# A minibinder against a DUF3806 domain-containing protein

The target was a DUF3806 domain-containing protein from Gammaproteobacteria.

Target sequence: MRLLYLSLILLLTPLAQAAEPLRVDPITPLDQRFMDNATAELNSLAQIKTGRSFSGERERDLELLQLMLDRNLVDGDDTKLMQAMGIVMAQHLQKAHNLKWVIYVDNVGRSRALEVPFKEDFIFPVTQISSRAAVGADINVQAIYDKLEKEVAQIRKKIIVH

Starting binder: EEEEEEEIEKLIEEIEDVLEMMRDELREFRKRISDGELTEEEIERMIRFLVRMFEKYIRLIAELMRAMQ

Structure prediction before any mutation:
Amino acid sequence: MRLLYLSLILLLTPLAQAAEPLRVDPITPLDQRFMDNATAELNSLAQIKTGRSFSGERERDLELLQLMLDRNLVDGDDTKLMQAMGIVMAQHLQKAHNLKWVIYVDNVGRSRALEVPFKEDFIFPVTQISSRAAVGADINVQAIYDKLEKEVAQIRKKIIVH
Amino acid sequence: EEEEEEEIEKLIEEIEDVLEMMRDELREFRKRISDGELTEEEIERMIRFLVRMFEKYIRLIAELMRAMQ
Repeated sequence: MRLLYLSLILLLTPLAQAAEPLRVDPITPLDQRFMDNATAELNSLAQIKTGRSFSGERERDLELLQLMLDRNLVDGDDTKLMQAMGIVMAQHLQKAHNLKWVIYVDNVGRSRALEVPFKEDFIFPVTQISSRAAVGADINVQAIYDKLEKEVAQIRKKIIVH
Repeated sequence: EEEEEEEIEKLIEEIEDVLEMMRDELREFRKRISDGELTEEEIERMIRFLVRMFEKYIRLIAELMRAMQ
């Protein structure tokens, strides 16, 4: 088992070692519309299944995400709706910490990310819930949110030389 | 015909979302290796995740191929 793990890690490590972006693009109107449509679909499902909607208030919205996960109201394999949950959580992180939506591009591809201004460093909140759901892991929305806040705080402590 | 195009677009979108999950997890994994904070539990979780995503990716490719026929 450990030799299999080490072999798999060695095969995957070169793909992950390109940490610095090749390009950071501004979020486009198309990307914004995609995120809006996904979160609107999630909100409609929340209304239908629970009678509640995402209000824009952080504690209530994170609690509603947790309720939907606890009641299995979204299929764990529904990648779009699971990433919509990540986007709702990310919007609260973005507002609370003045983060900027960007498109992060490196040698493994593009991802939607939140940039910490003036630090040239990023968090990747969109997939945090969906990646856990995909393997049937227990999901604690507040714990994920708190983890990402700690990452932002760590980034802000960094000294960046241009 | 419009329904077939919507199905194909939805499948492509789903494939792109799976790839984004994999990329984000690989970036996080590399960061944990660099920080020296990688646990045996984290390694097992990553392997399970990659196997699951590869299975999903293969299924989505097969569905896309059928939709294009």

All structures and effects described here came from computation, and none was measured in an experiment.

## Side chains along both binder helices

The first variant, E20A in the binder's first helix, ranked lower than the starting design. The glutamate had lain against the target's S111 and T127, with a salt bridge to R112 and a hydrogen bond to its backbone. Alanine reached only S111, and the binder's R23 rearranged nearby. The methyl group may have been too small for this space, and the parent sequence was kept.

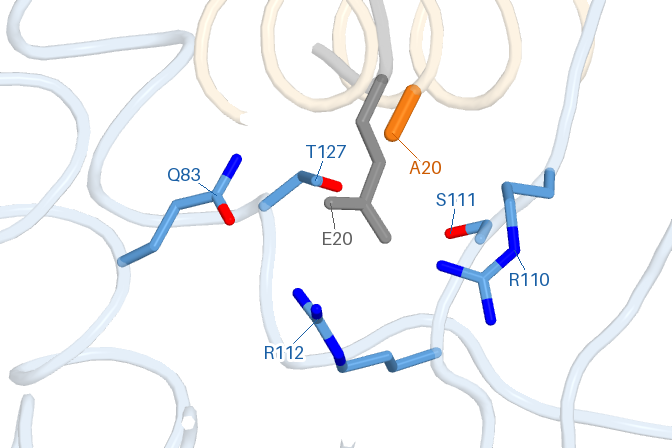
E20A near the target's S111, R112 and T127, with the old side chain gray, the new one orange and target residues blue. Each close-up shows one of several predicted models, with close polar atoms joined by dashes; some don't hold up in repeat predictions, and the text doesn't count them.

I43H, in the second helix, made no appreciable difference to the score. Isoleucine had rested on Y5 and I9 of the target's N-terminal helix, whereas histidine only grazed I9. This hydrophobic contact apparently contributed little.

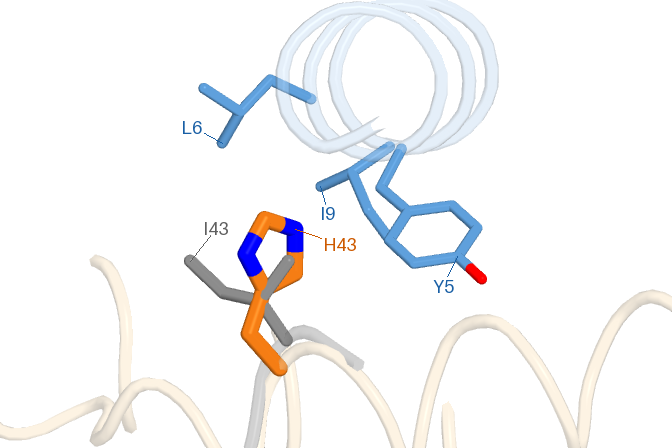
I43H beside the target's Y5 and I9.

The predicted effect of E28L was also neutral. Leucine gave up a hydrogen bond to the target's Q128 and a salt bridge to K147, but it also removed a negative charge from beside the target's E151. These effects may have cancelled. Neither neutral replacement was carried forward.

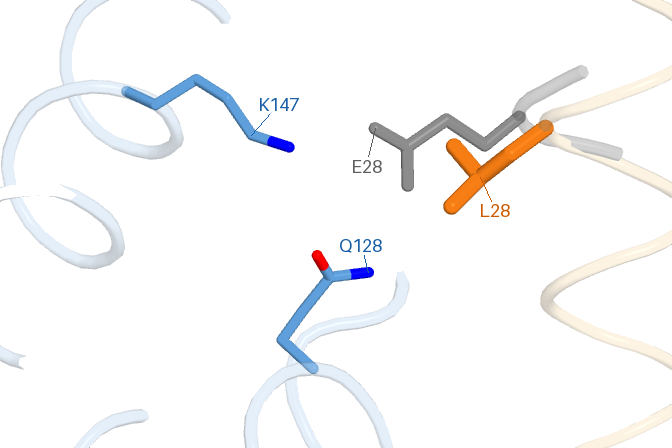
E28L with the target's Q128 and K147.

M21Y was computed to be highly unfavorable. Methionine had fitted against the target's T79, T127 and S130, and with tyrosine the binder could no longer be placed reliably. A rigid aromatic ring was plausibly too bulky here, though no dependable structure was available to show it.

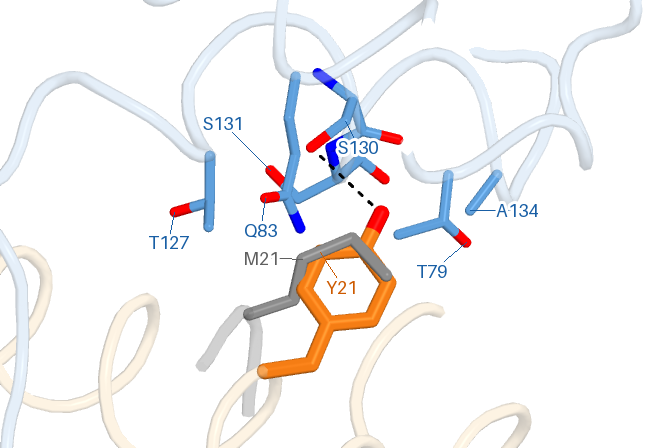
M21Y among the target's T79, Q83, T127 and S130.

E44Y was far inferior by the score, and it too left the binding arrangement uncertain. The glutamate, in the second helix, had only leaned on the target's Y5, and that modest contact does not explain so large a drop. The starting design remained the parent sequence.

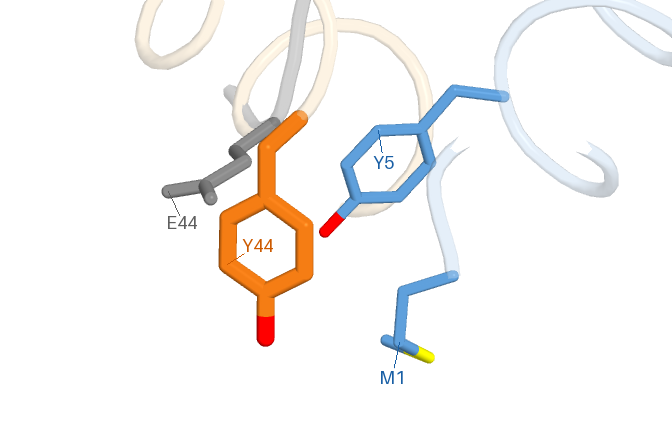
E44Y near the target's M1 and Y5, with the variant superimposed on the earlier design's pose.

## The first helix against the target's hairpin and neighboring surfaces

With R23Y, the modelled interaction got stronger. Arginine had touched V108 and G109 in the target's hairpin and hydrogen-bonded to the backbone of R110. Tyrosine lay along all three without that bond, and the binder's L26 also reached V108. One possible benefit was the removal of a positive charge from beside the target's R110. This variant became the parent sequence.

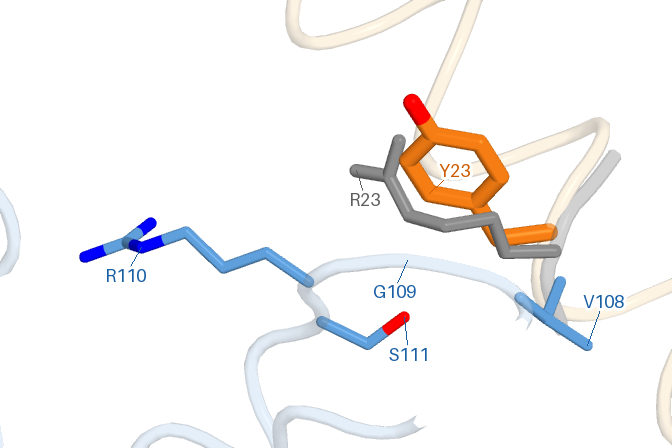
R23Y along the target's V108, G109 and R110.

D17A ranked higher than this new parent and was carried forward. Aspartate had contacted the target's F34 and T79 and formed a salt bridge with R112. Alanine kept the T79 contact, and its backbone hydrogen-bonded to the target's Q83. Meanwhile, the binder's E13 gained contact with the target's F34 and a salt bridge to K80. A small side chain may have let the helix settle more comfortably, outweighing the lost ion pair.

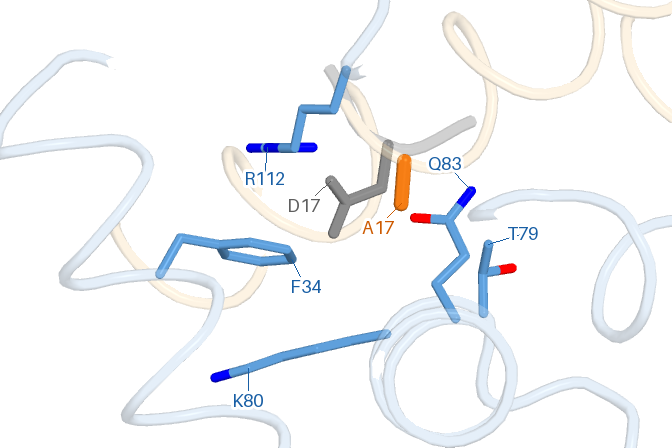
D17A with the target's F34, T79, Q83 and R112.

R30Q left the ranking essentially unchanged. Arginine had spread over the target's L15, A16, A18 and A19, with a salt bridge to D106 and hydrogen bonds to N107 and the A18 backbone. Glutamine retained only the A16 contact. Small gains elsewhere may have compensated, or the arginine's network was worth less than it appeared.

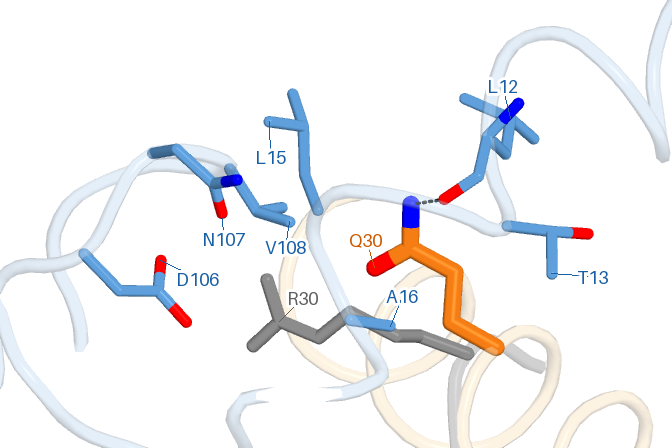
R30Q near the target's L15, A16, D106 and N107.

Y23A was computed to be about as favorable as the parent. Alanine still touched the target's V108 and G109 but lost R110. The aromatic ring was therefore dispensable, which suggests that the earlier gain owed more to removing arginine than to adding tyrosine. The parent sequence kept Y23.

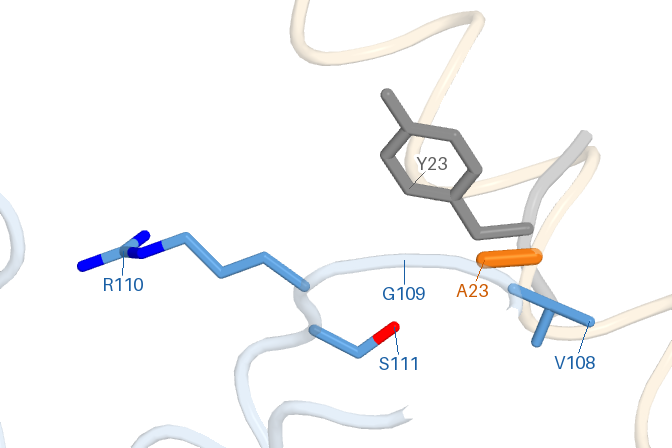
Y23A beside the target's V108, G109 and R110.

For R30K, the predicted effect was negligible, and the replacement was not kept. Lysine preserved the positive charge and the hydrogen bond to the target's N107, and it touched V108. It lost the D106 salt bridge and the contacts around A16, again with no evident cost.

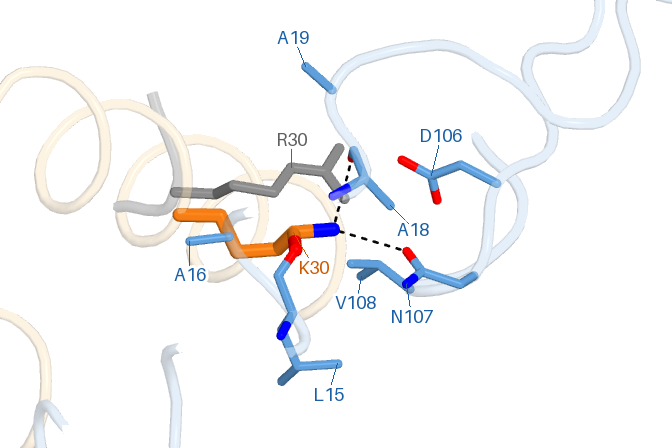
R30K with the target's A16, D106, N107 and V108.

M21D was superior by the score and joined the parent sequence. Methionine had by then been touching the target's T79, T127, S130, S131 and A134. The shorter aspartate stayed against T127 and S130 and added hydrogen bonds to Q83 and S130. Much of this site is lined with hydroxyl and amide groups, so a compact hydrogen-bond acceptor probably suited it better than a large side chain, consistent with the result for tyrosine.

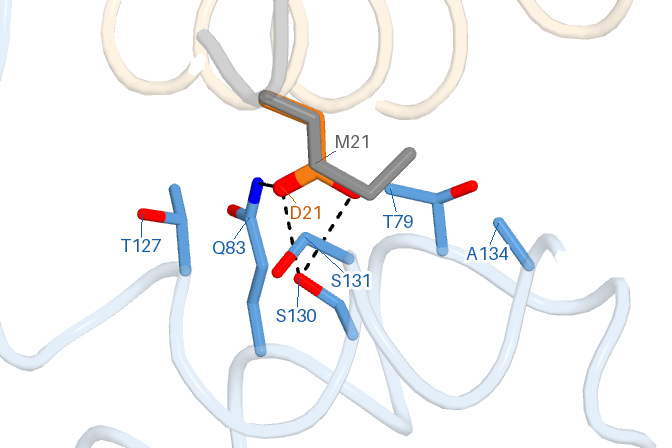
M21D among the target's Q83, T127 and S130.

## The target's D77 loop, N-terminal helix and hairpin

R59A, in the binder's second helix, made the modelled interaction much weaker and was discarded. Arginine had formed a salt bridge with the target's D77, while alanine made no lasting contact. The whole binder shifted, and its E13 lost the target's F34 and K80. The arginine may have helped position the binder, but the cost cannot be assigned to one salt bridge alone.

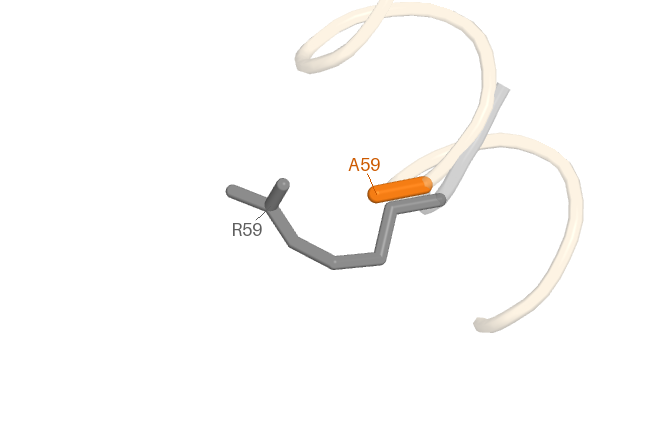
R59A, with the old binder superimposed on the new pose and no target residue close enough to draw.

F29Y, in the first helix, ranked level with the parent. Both rings rested on the target's L12, and the added hydroxyl found no partner on the target.

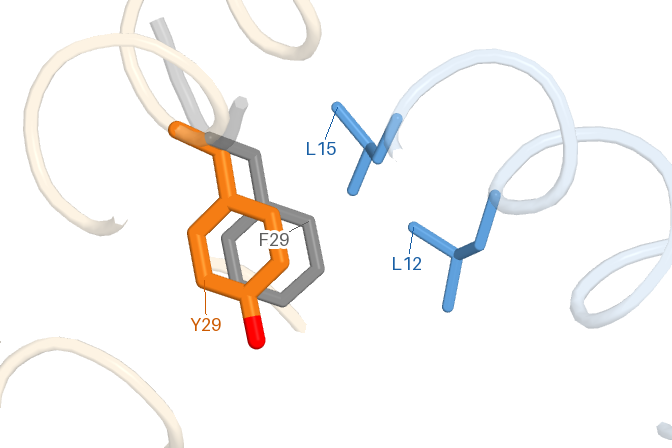
F29Y next to the target's L12 and L15.

The score was similarly indifferent to I43T. The smaller, more polar threonine lost isoleucine's contacts with the target's Y5 and I9. Together with the histidine variant, this suggested that position 43 carried little of the interface.

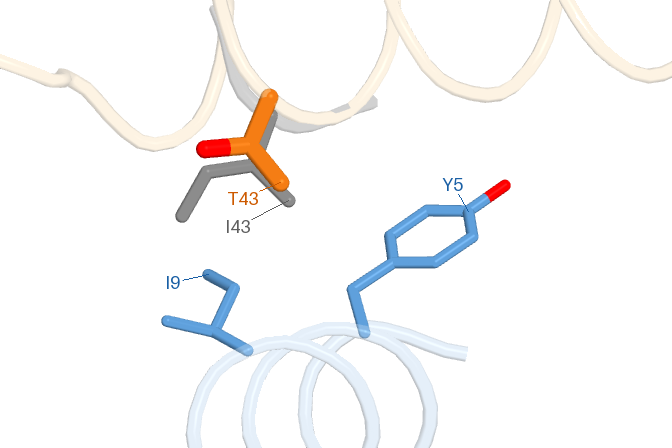
I43T with the target's Y5 and I9.

R30Q, tried again now that the parent contained D21, once more had a neutral predicted effect. Glutamine lost the salt bridge to the target's D106 and the contacts with A18, but touched L15 and A16 and hydrogen-bonded to the L15 backbone. This edge of the interface seemed to accept several arrangements.

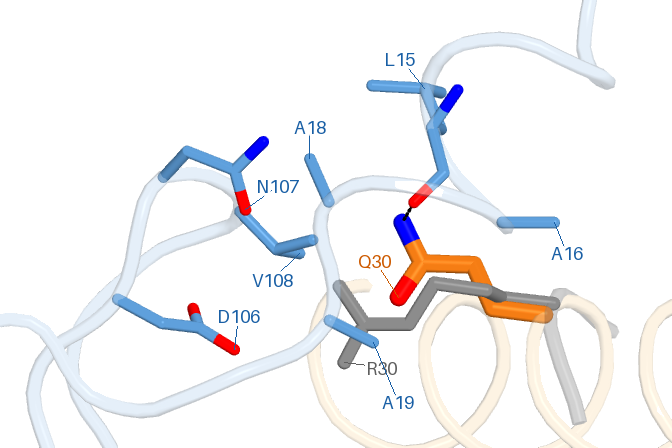
R30Q near the target's L15, A16, A18 and D106.

K56R, in the second helix, ranked neither higher nor lower. Like lysine, arginine formed a salt bridge with the target's D77 and a hydrogen bond to T79, although the bond to the D77 backbone disappeared. The binder's R59 also lost its salt bridge to D77, so that particular pairing was not indispensable, at least with arginine at position 56.

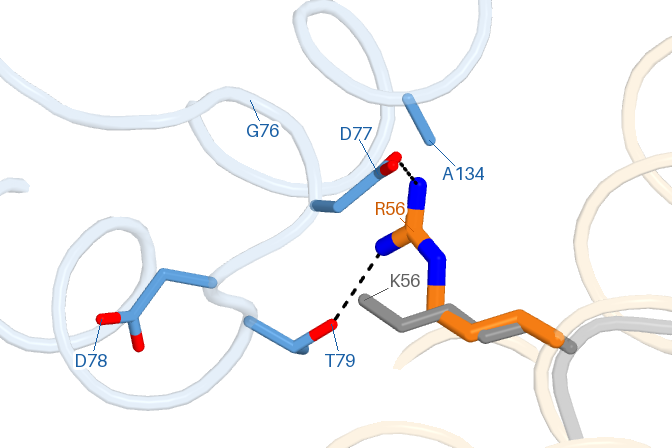
K56R beside the target's D77 and T79.

E20V left the modelled interaction about as strong as before. Valine lost both bonds to the target's R112 and only brushed Q83, R110, S111 and T127. Those bonds were thus not essential in this parent. Valine may have filled the space better than alanine had, but the two were tested in different parent sequences. None of these neutral replacements was adopted.

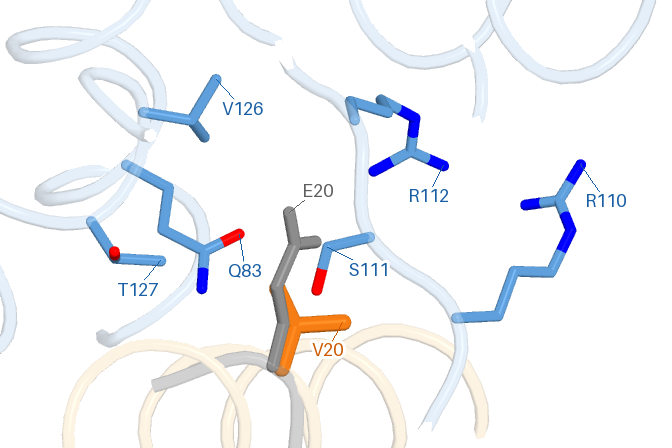
E20V with the target's R110, S111, R112 and T127.

## The whole interface

The best design carried D17A/M21D/R23Y. It ranked far higher than the starting design, and its interface was predicted with confidence.

Final binder: EEEEEEEIEKLIEEIEAVLEDMYDELREFRKRISDGELTEEEIERMIRFLVRMFEKYIRLIAELMRAMQ

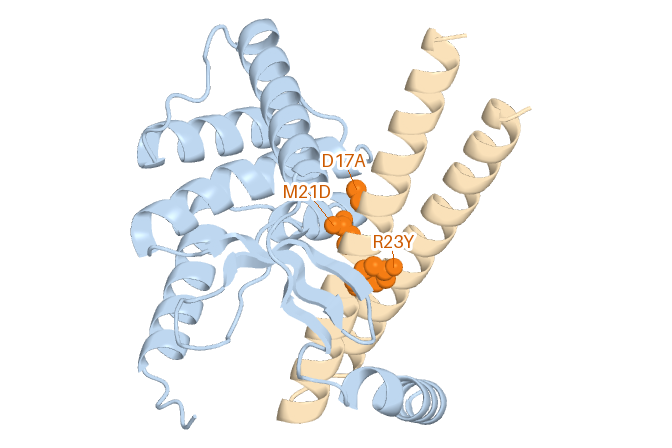
The final complex, with the target pale blue, the binder pale orange and the side chains that differ from the start as orange spheres.

The predictions favor a first helix with compact side chains at its center: alanine at position 17, against the target's T79, and aspartate at 21, hydrogen-bonding to the target's Q83 and S130. At binder position 23, they favor an uncharged residue along the hairpin, either tyrosine or alanine. Position 20 accommodated glutamate or valine. The binder's D24 and R27 bonded to the target's S111, and to T127 and D106 respectively, but neither was replaced, so their importance is inferred only from contacts.

On the second helix, the predictions favor positive side chains facing the target's D77, with lysine or arginine at 56 and arginine at 59. Binder positions 28, 29, 30 and 43 tolerated the replacements tried, without gain. The replacements to avoid, by these predictions, are tyrosine at 21 or 44, alanine at 59 and, at least in the starting sequence, alanine at 20.